The target is a putative PIN-family toxin component of a toxin-antitoxin system from Thermotogota, with the sequence: MKIVVDTNVIISGLLKPRSHPAKILNSILFGEVRTCADSRIIDEYRNVLLRDKFSFPKEDVDSLISYLESTSILVSPPPVPFKIKDPGDMPFIEVAYYLHVPVVTGNVRHFKGLQEIKIFTPTEFLIFCRGYRENLSKQERKPN

The starting design is a 66-residue minibinder: MTRKQKEDMLPILYLNAKKMERMLRDGSVSEGEKRKIKREIREMLQPVMPEVMGDPRLVGVLERIG

The two are predicted to dock like this:
Amino acid sequence: MKIVVDTNVIISGLLKPRSHPAKILNSILFGEVRTCADSRIIDEYRNVLLRDKFSFPKEDVDSLISYLESTSILVSPPPVPFKIKDPGDMPFIEVAYYLHVPVVTGNVRHFKGLQEIKIFTPTEFLIFCRGYRENLSKQERKPN
Amino acid sequence: MTRKQKEDMLPILYLNAKKMERMLRDGSVSEGEKRKIKREIREMLQPVMPEVMGDPRLVGVLERIG
């Protein structure tokens, strides 16, 4: 499974244990889900996670960023052929469109009306992943 | 996964484990739920236990939850 992860999912996963965002973050850490990003997305993760209000140690943020840089599919996507209303969403939309992968976000309002890419809430994505794993397990069993 | 990647994930696992451990001191959480949380911490860490055993912060979590 390959996805673009909105920054708010990473934040929520770190702040709220056992939450759906936390389960997604764990799936990323253990390689069940692979992130797609570009340099603008990685820079945003770093800058937002280092904000004083979250109190994450810099060393721990650096480790997460290093992990994502070494495990993500990193691209340099071209601009999309459609208008993006919020420039802050542009990197996420451009990477997702270029690679044909969904965006997972806690704030689907930012992506409302986009038909060119698939948008999941964390809950919707976990439901999708459960169905995917169940089907993959059936394919791995030898048929009678 | 490389050893570097496993080591880079440990701080993130620690942040999650520490917050889960804090729930074990919450009086509104039932004893059954506390046992489930302890099991979830151990299961989360099991795939990288060799690296965990080299991380004093994560070893501390494991010792405290028994």

The site on the target is mostly helical. Leu29, Phe30, Leu64 and Tyr67 form a hydrophobic patch, bordered by Asn26 and by a polar strip of Glu59, Asp60, Ser63, Ser66, Ser70 and Thr71. Beyond Leu14 and Leu15, a loop presents Pro17 and Arg18. The binder lays its first helix across this surface, while its second helix approaches Arg18.

All structures and outcomes here are model predictions, and none has been measured. Each trial makes one or more replacements in the parent, meaning the best design so far, and is judged against it.

The first trial changes leucine 13 to isoleucine, methionine 23 to isoleucine and glutamate 33 to aspartate. With these adopted, the binder is predicted to hold the target far more loosely. In the parent, Leu13 rests on target Leu29 and Phe30, while Met23 lies against target Arg18 and Glu33 forms a salt bridge with it. Isoleucine branches close to the backbone and may fit these helical positions less well, but the variant has no reliable modelled placement to check.

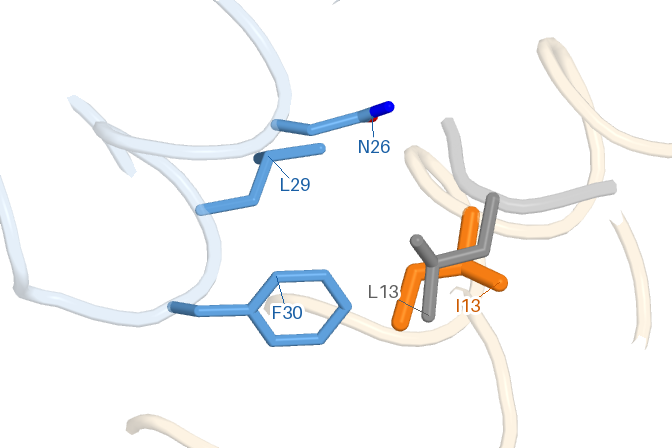
Leucine 13 to isoleucine near target Asn26, Leu29 and Phe30, with the old side chain gray, the new one orange and target residues blue. These views use one predicted model apiece and draw its polar contacts as dashes; the text goes by what most predictions agree on, which may be fewer bonds.

Trial 2 changes lysine 36 to arginine, glutamate 40 to arginine and valine 48 to methionine. Predicted binding is severely impaired. The parent's Lys36 already puts a positive charge near target Arg18, which Glu40 offsets through a salt bridge, and its Val48 touches target Phe30. Reversing the charge at position 40 plausibly makes this corner repulsive, although the new contacts cannot be read with confidence.

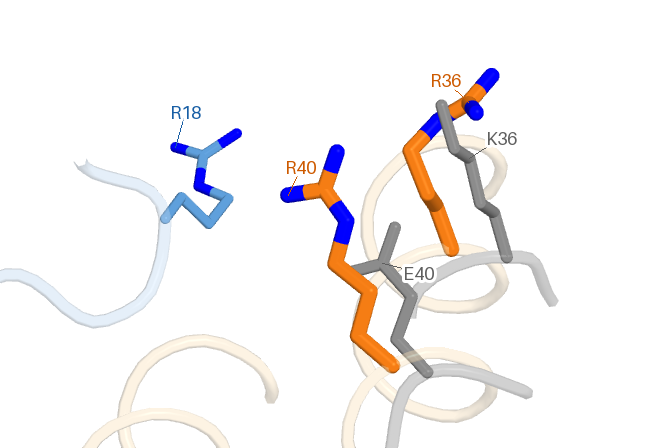
Glutamate 40 to arginine and lysine 36 to arginine, with target Arg18.

Trial 3 combines isoleucine 12 to valine, methionine 20 to aspartate and glutamate 40 to glutamine. Relative to the parent, this is expected to be a much poorer binder, and its position on the target is uncertain. Valine has less bulk to fill the space Ile12 occupies against target Leu29 and Leu64. Aspartate lacks the nonpolar surface Met20 offers target Pro17 and Arg18, and glutamine gives up Glu40's charge. Any of these could contribute.

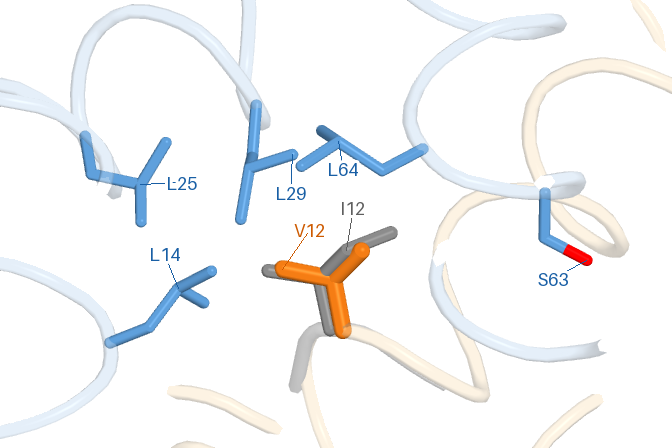
Isoleucine 12 to valine among target Leu14, Leu25, Leu29, Ser63 and Leu64.

Trial 4 brings in lysine 19 to glutamate, methionine 20 to glutamate and isoleucine 37 to threonine. The modelled binding becomes far looser, with no settled arrangement. In the parent, Lys19 lies along target Leu14, Leu15 and Pro17, and Met20 and Ile37 flank target Arg18. Acids might seem natural near an arginine, but the outgoing residues all make packing contacts, which shorter or more polar side chains may not supply.

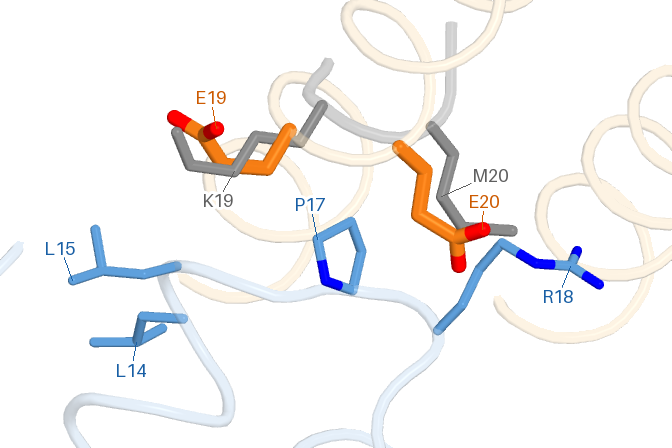
Lysine 19 to glutamate and methionine 20 to glutamate beside target Leu14, Leu15, Pro17 and Arg18.

Trial 5 changes proline 11 to leucine, glutamate 33 to valine and arginine 57 to serine. Binding is computed to be greatly impaired. Leucine brings a larger nonpolar group to where Pro11 meets the polar Asp60 and Ser63 of the target. The other replacements remove salt bridges, from Glu33 to target Arg18 and from Arg57 to target Asp60. With no dependable structure, these effects cannot be separated.

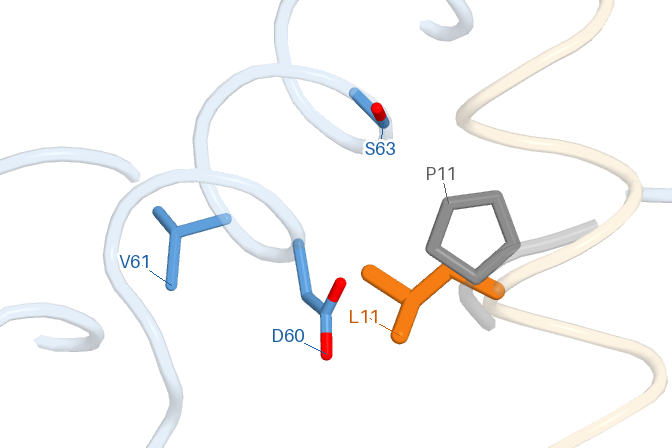
Proline 11 to leucine, laid onto the parent's pose, near target Asp60, Val61 and Ser63.

Trial 6 changes glutamine 5 to serine, lysine 36 to tyrosine and glutamate 40 to leucine. The result is a much poorer predicted binder that the model cannot place securely. The parent's Gln5 reaches across target Tyr67, Ser70 and Thr71 and hydrogen-bonds to Ser70, a span serine may be too short to cover. Beside target Arg18, the like charge of Lys36 disappears, but so does the complementary charge of Glu40.

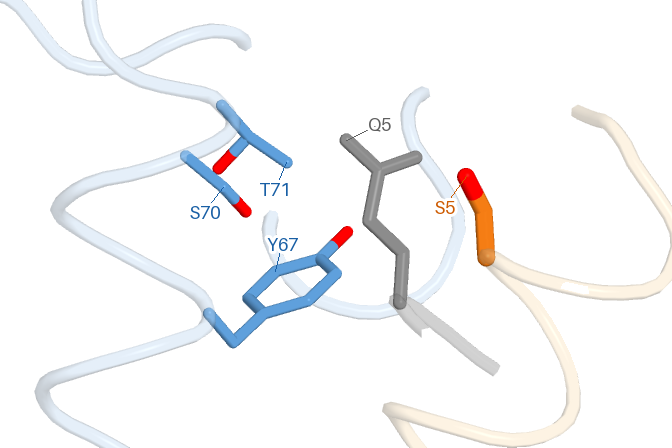
Glutamine 5 to serine, facing target Tyr67, Ser70 and Thr71.

Trial 7 changes only proline 47 to arginine. With this replacement, the binder is expected to grip far more loosely. Pro47 sits in a binder loop, with its ring against target Phe30. No trustworthy complex emerges, but the cost belongs to this position alone. A flexible, charged arginine probably loses the compact hydrophobic contact, the constraint proline puts on the loop, or both.

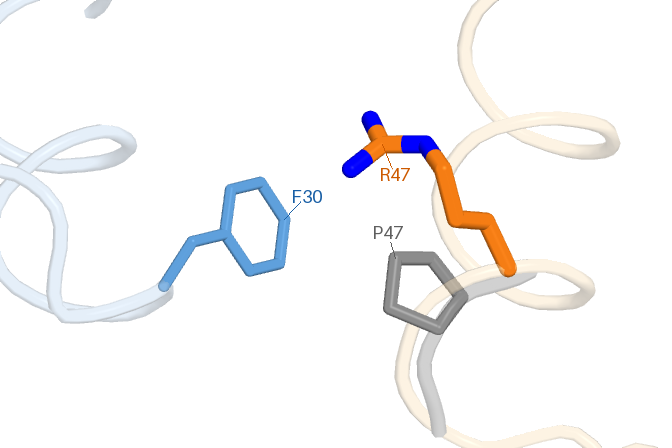
Proline 47 to arginine next to target Phe30.

Trial 8 changes methionine 20 to leucine. Predicted binding is impaired, plainly though less drastically. Leucine still touches target Pro17 and Arg18, but the binder's Ile37 loses contact with Arg18, while its Glu40 now packs against that residue. Hydrophobicity alone therefore seems insufficient here. Methionine's flexible, unbranched chain may let the neighbouring side chains settle more comfortably around the target loop.

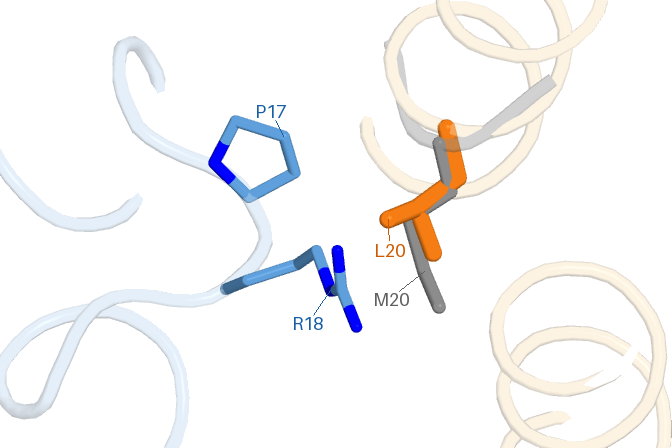
Methionine 20 to leucine against target Pro17 and Arg18.

Trial 9 combines methionine 9 to isoleucine, lysine 19 to isoleucine and glutamate 40 to glutamine. The model rates this a far poorer binder than the parent. Ile9 keeps the contacts with target Leu29, Phe30 and Tyr67, but Ile19 only grazes target Leu14, losing Leu15 and Pro17. Gln40 trades the salt bridge for packing on target Arg18 and a hydrogen bond to the Pro17 backbone. Elsewhere, the binder's Met1 picks up target Phe30, while its Gln5 loses its hydrogen bonds to Ser70 and its contact with Thr71. Both ends of the first helix thus appear less well anchored.

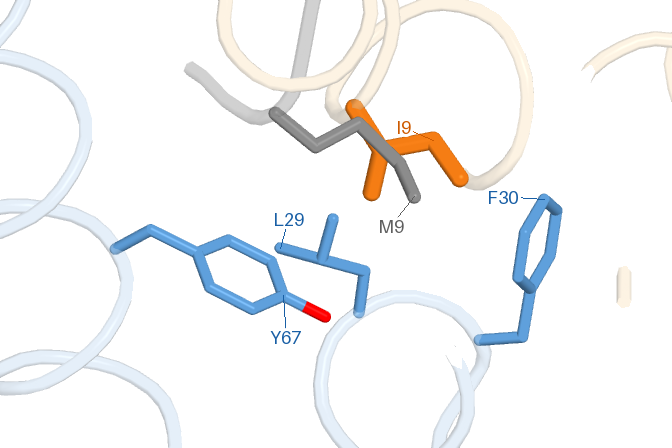
Methionine 9 to isoleucine, with target Leu29, Phe30 and Tyr67.

Trial 10 changes asparagine 16 to aspartate, isoleucine 37 to histidine and arginine 57 to histidine. Binding is predicted to be much looser, and the docking is doubtful. The parent's Asn16 hydrogen-bonds to target Asn26, and aspartate can accept such a bond but cannot donate one. The histidines may also substitute poorly for Ile37's packing on target Arg18 and Arg57's charge pairing with target Asp60.

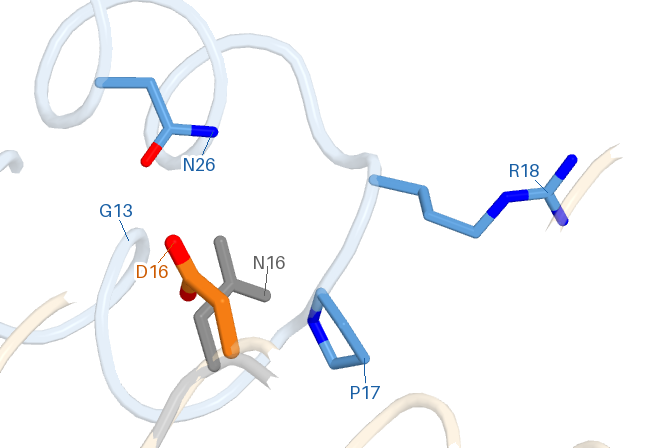
Asparagine 16 to aspartate, laid onto the parent's pose, near target Gly13, Pro17, Arg18 and Asn26.

Trial 11 changes aspartate 8 to tyrosine, leucine 13 to isoleucine and asparagine 16 to valine. Computed binding is heavily impaired, again without a credible placement. Asp8 fits against target Ser63 and Tyr67 and hydrogen-bonds to Ser66, so a large ring may crowd that space. Valine cannot keep the side-chain hydrogen bond to target Asn26, and isoleucine reshapes the surface facing target Leu29 and Phe30.

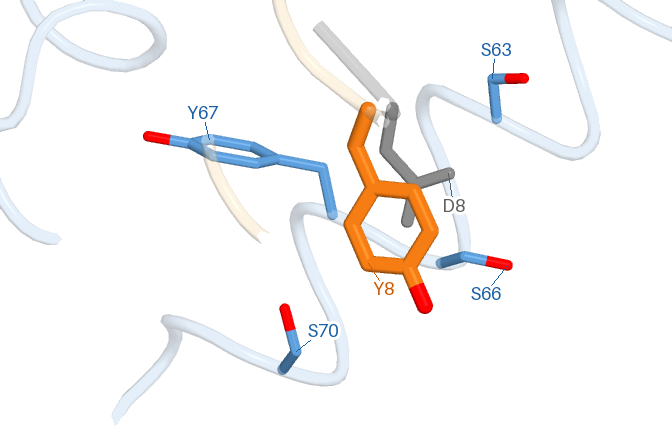
Aspartate 8 to tyrosine beside target Ser63, Ser66, Tyr67 and Ser70.

Trial 12 changes asparagine 16 to lysine. Relative to the parent, this makes a better predicted binder. Lysine keeps the hydrogen bond to target Asn26 and adds one to the backbone of target Ala22. A long side chain ending in a donor appears to suit this spot, consistent with the poor showing of the combinations containing aspartate or valine here. The Lys16 design becomes the parent.

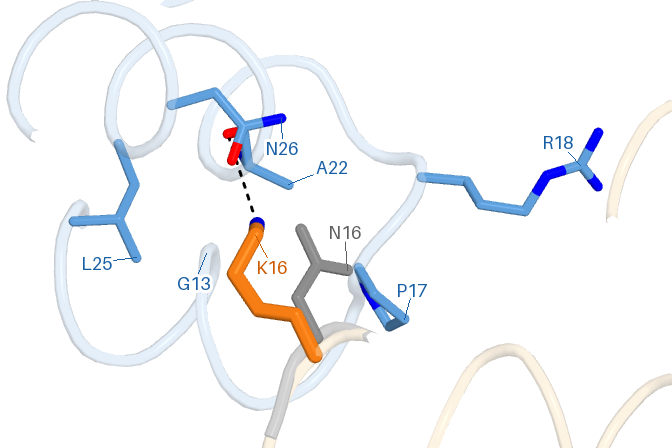
Asparagine 16 to lysine among target Gly13, Pro17, Arg18, Ala22, Leu25 and Asn26.

Trial 13 combines glutamine 5 to glutamate, proline 11 to arginine and valine 29 to isoleucine. With these in place, the binder is predicted to hold the target far more tightly. Glu5 retains the hydrogen bond to target Ser70 and packs along Tyr67, Ser70 and Thr71. Where proline only packed on target Asp60 and Ser63, Arg11 forms a salt bridge to the former, hydrogen-bonds to the latter and also touches Glu59. Binder position 29, in a loop, has no lasting target contact before or after.

Nearby, the binder's Asp8 gains a hydrogen bond to target Ser63, and its Ile12 reaches Asp60. Its Arg57 stops pairing with Asp60, Met9 leaves Phe30, and Lys19 leaves Leu14. Better polar complementarity may outweigh these losses, and removing a proline may steady the helix, but no single replacement can claim the gain. All three pass into the new parent.

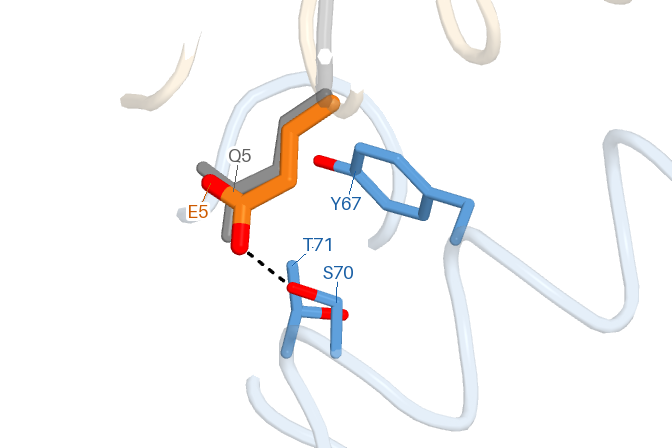
Glutamine 5 to glutamate, facing target Tyr67, Ser70 and Thr71.

Trial 14 changes arginine 11 to histidine, glutamate 33 to aspartate and methionine 44 to arginine. Modelled binding is severely impaired, and the complex is no longer well defined. Histidine is shorter than Arg11 and mostly neutral, so it may serve target Asp60 and Ser63 poorly. Aspartate shortens the reach toward target Arg18, and arginine introduces a charge where Met44 rests on target Asn26.

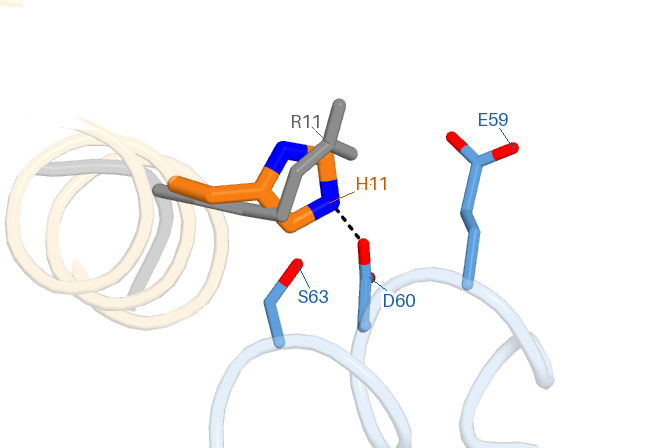
Arginine 11 to histidine near target Glu59, Asp60 and Ser63.

Trial 15 changes glutamate 33 to aspartate on its own. This gives an essentially equivalent predicted binder, and the parent stays. The salt bridge to target Arg18 disappears, leaving Asp33 without a persistent partner on the target. That bridge therefore seems dispensable, and the losses in trials 1 and 14 more likely involve the accompanying replacements.

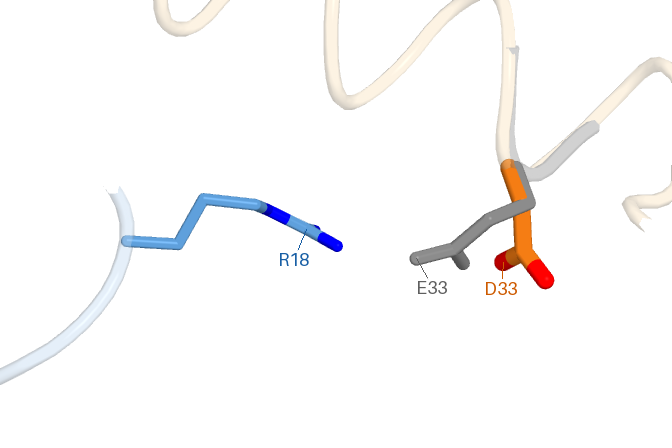
Glutamate 33 to aspartate, with target Arg18.

Trial 16 changes arginine 11 to glutamine. The binder is expected to bind about as before, so Arg11 is kept. Glutamine hydrogen-bonds to target Asp60 and packs on Ser63, giving up the salt bridge, the Ser63 hydrogen bond and the Glu59 contact. The binder's Lys4 also loses its hydrogen bond to target Ser66. A flexible polar side chain that reaches Asp60 appears sufficient, which argues against crediting the gain in trial 13 to arginine's charge.

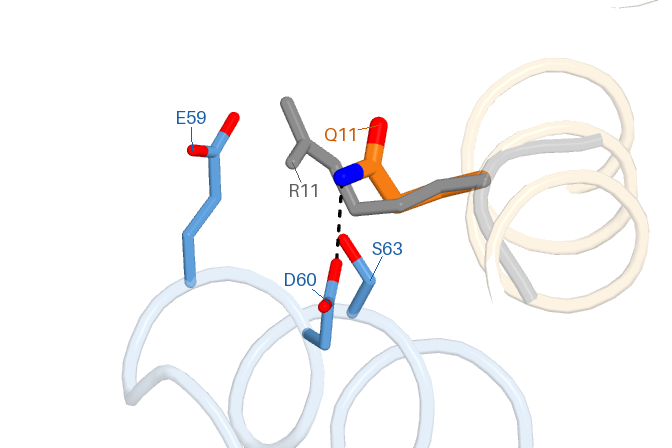
Arginine 11 to glutamine near target Glu59, Asp60 and Ser63.

The best design comes from trial 13 and carries Glu5, Arg11, Lys16 and Ile29. It is predicted to bind far better than the starting design, with a confidently modelled interface.

Its sequence is: MTRKEKEDMLRILYLKAKKMERMLRDGSISEGEKRKIKREIREMLQPVMPEVMGDPRLVGVLERIG

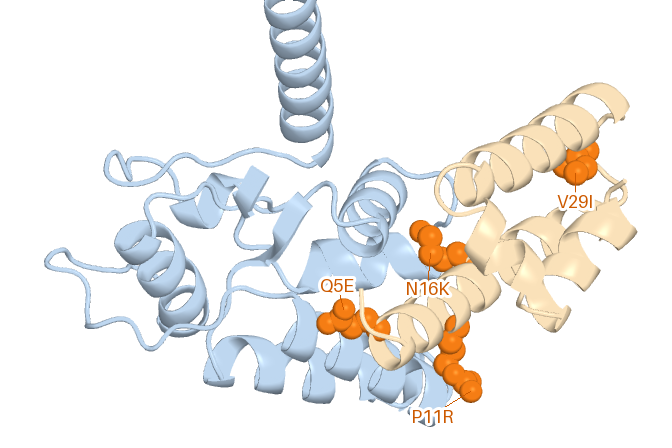
The whole final complex, with the target pale blue, the binder pale orange and the side chains that differ from the start as orange spheres.

For this target, the predictions favor a first helix with a hydrophobic centre and polar side chains long enough to reach the surrounding groups. Binder Met9, Ile12 and Leu13 cover target Leu29, Phe30, Leu64 and Tyr67, while Pro47 and Val48 close over Phe30. The clearest gain comes from lysine at position 16, donating hydrogen bonds to target Asn26 and the Ala22 backbone. Along the target's polar strip, the favored arrangement has glutamate at position 5 for Ser70, aspartate at 8 for Ser63 and Ser66, and arginine or glutamine at 11 for Asp60.

At the target's Pro17 and Arg18 loop, the predictions favor keeping binder Lys19, Met20, Ile37 and Glu40, while position 33 tolerates a shorter acid. The clearest things to avoid are arginine in place of Pro47 and leucine in place of Met20. Shortening the side chains at positions 5, 12 or 19, adding bulk at 8, putting an acid at 20 and removing the negative charge at 40 also accompany weaker predicted binding, though those warnings rest on combined replacements.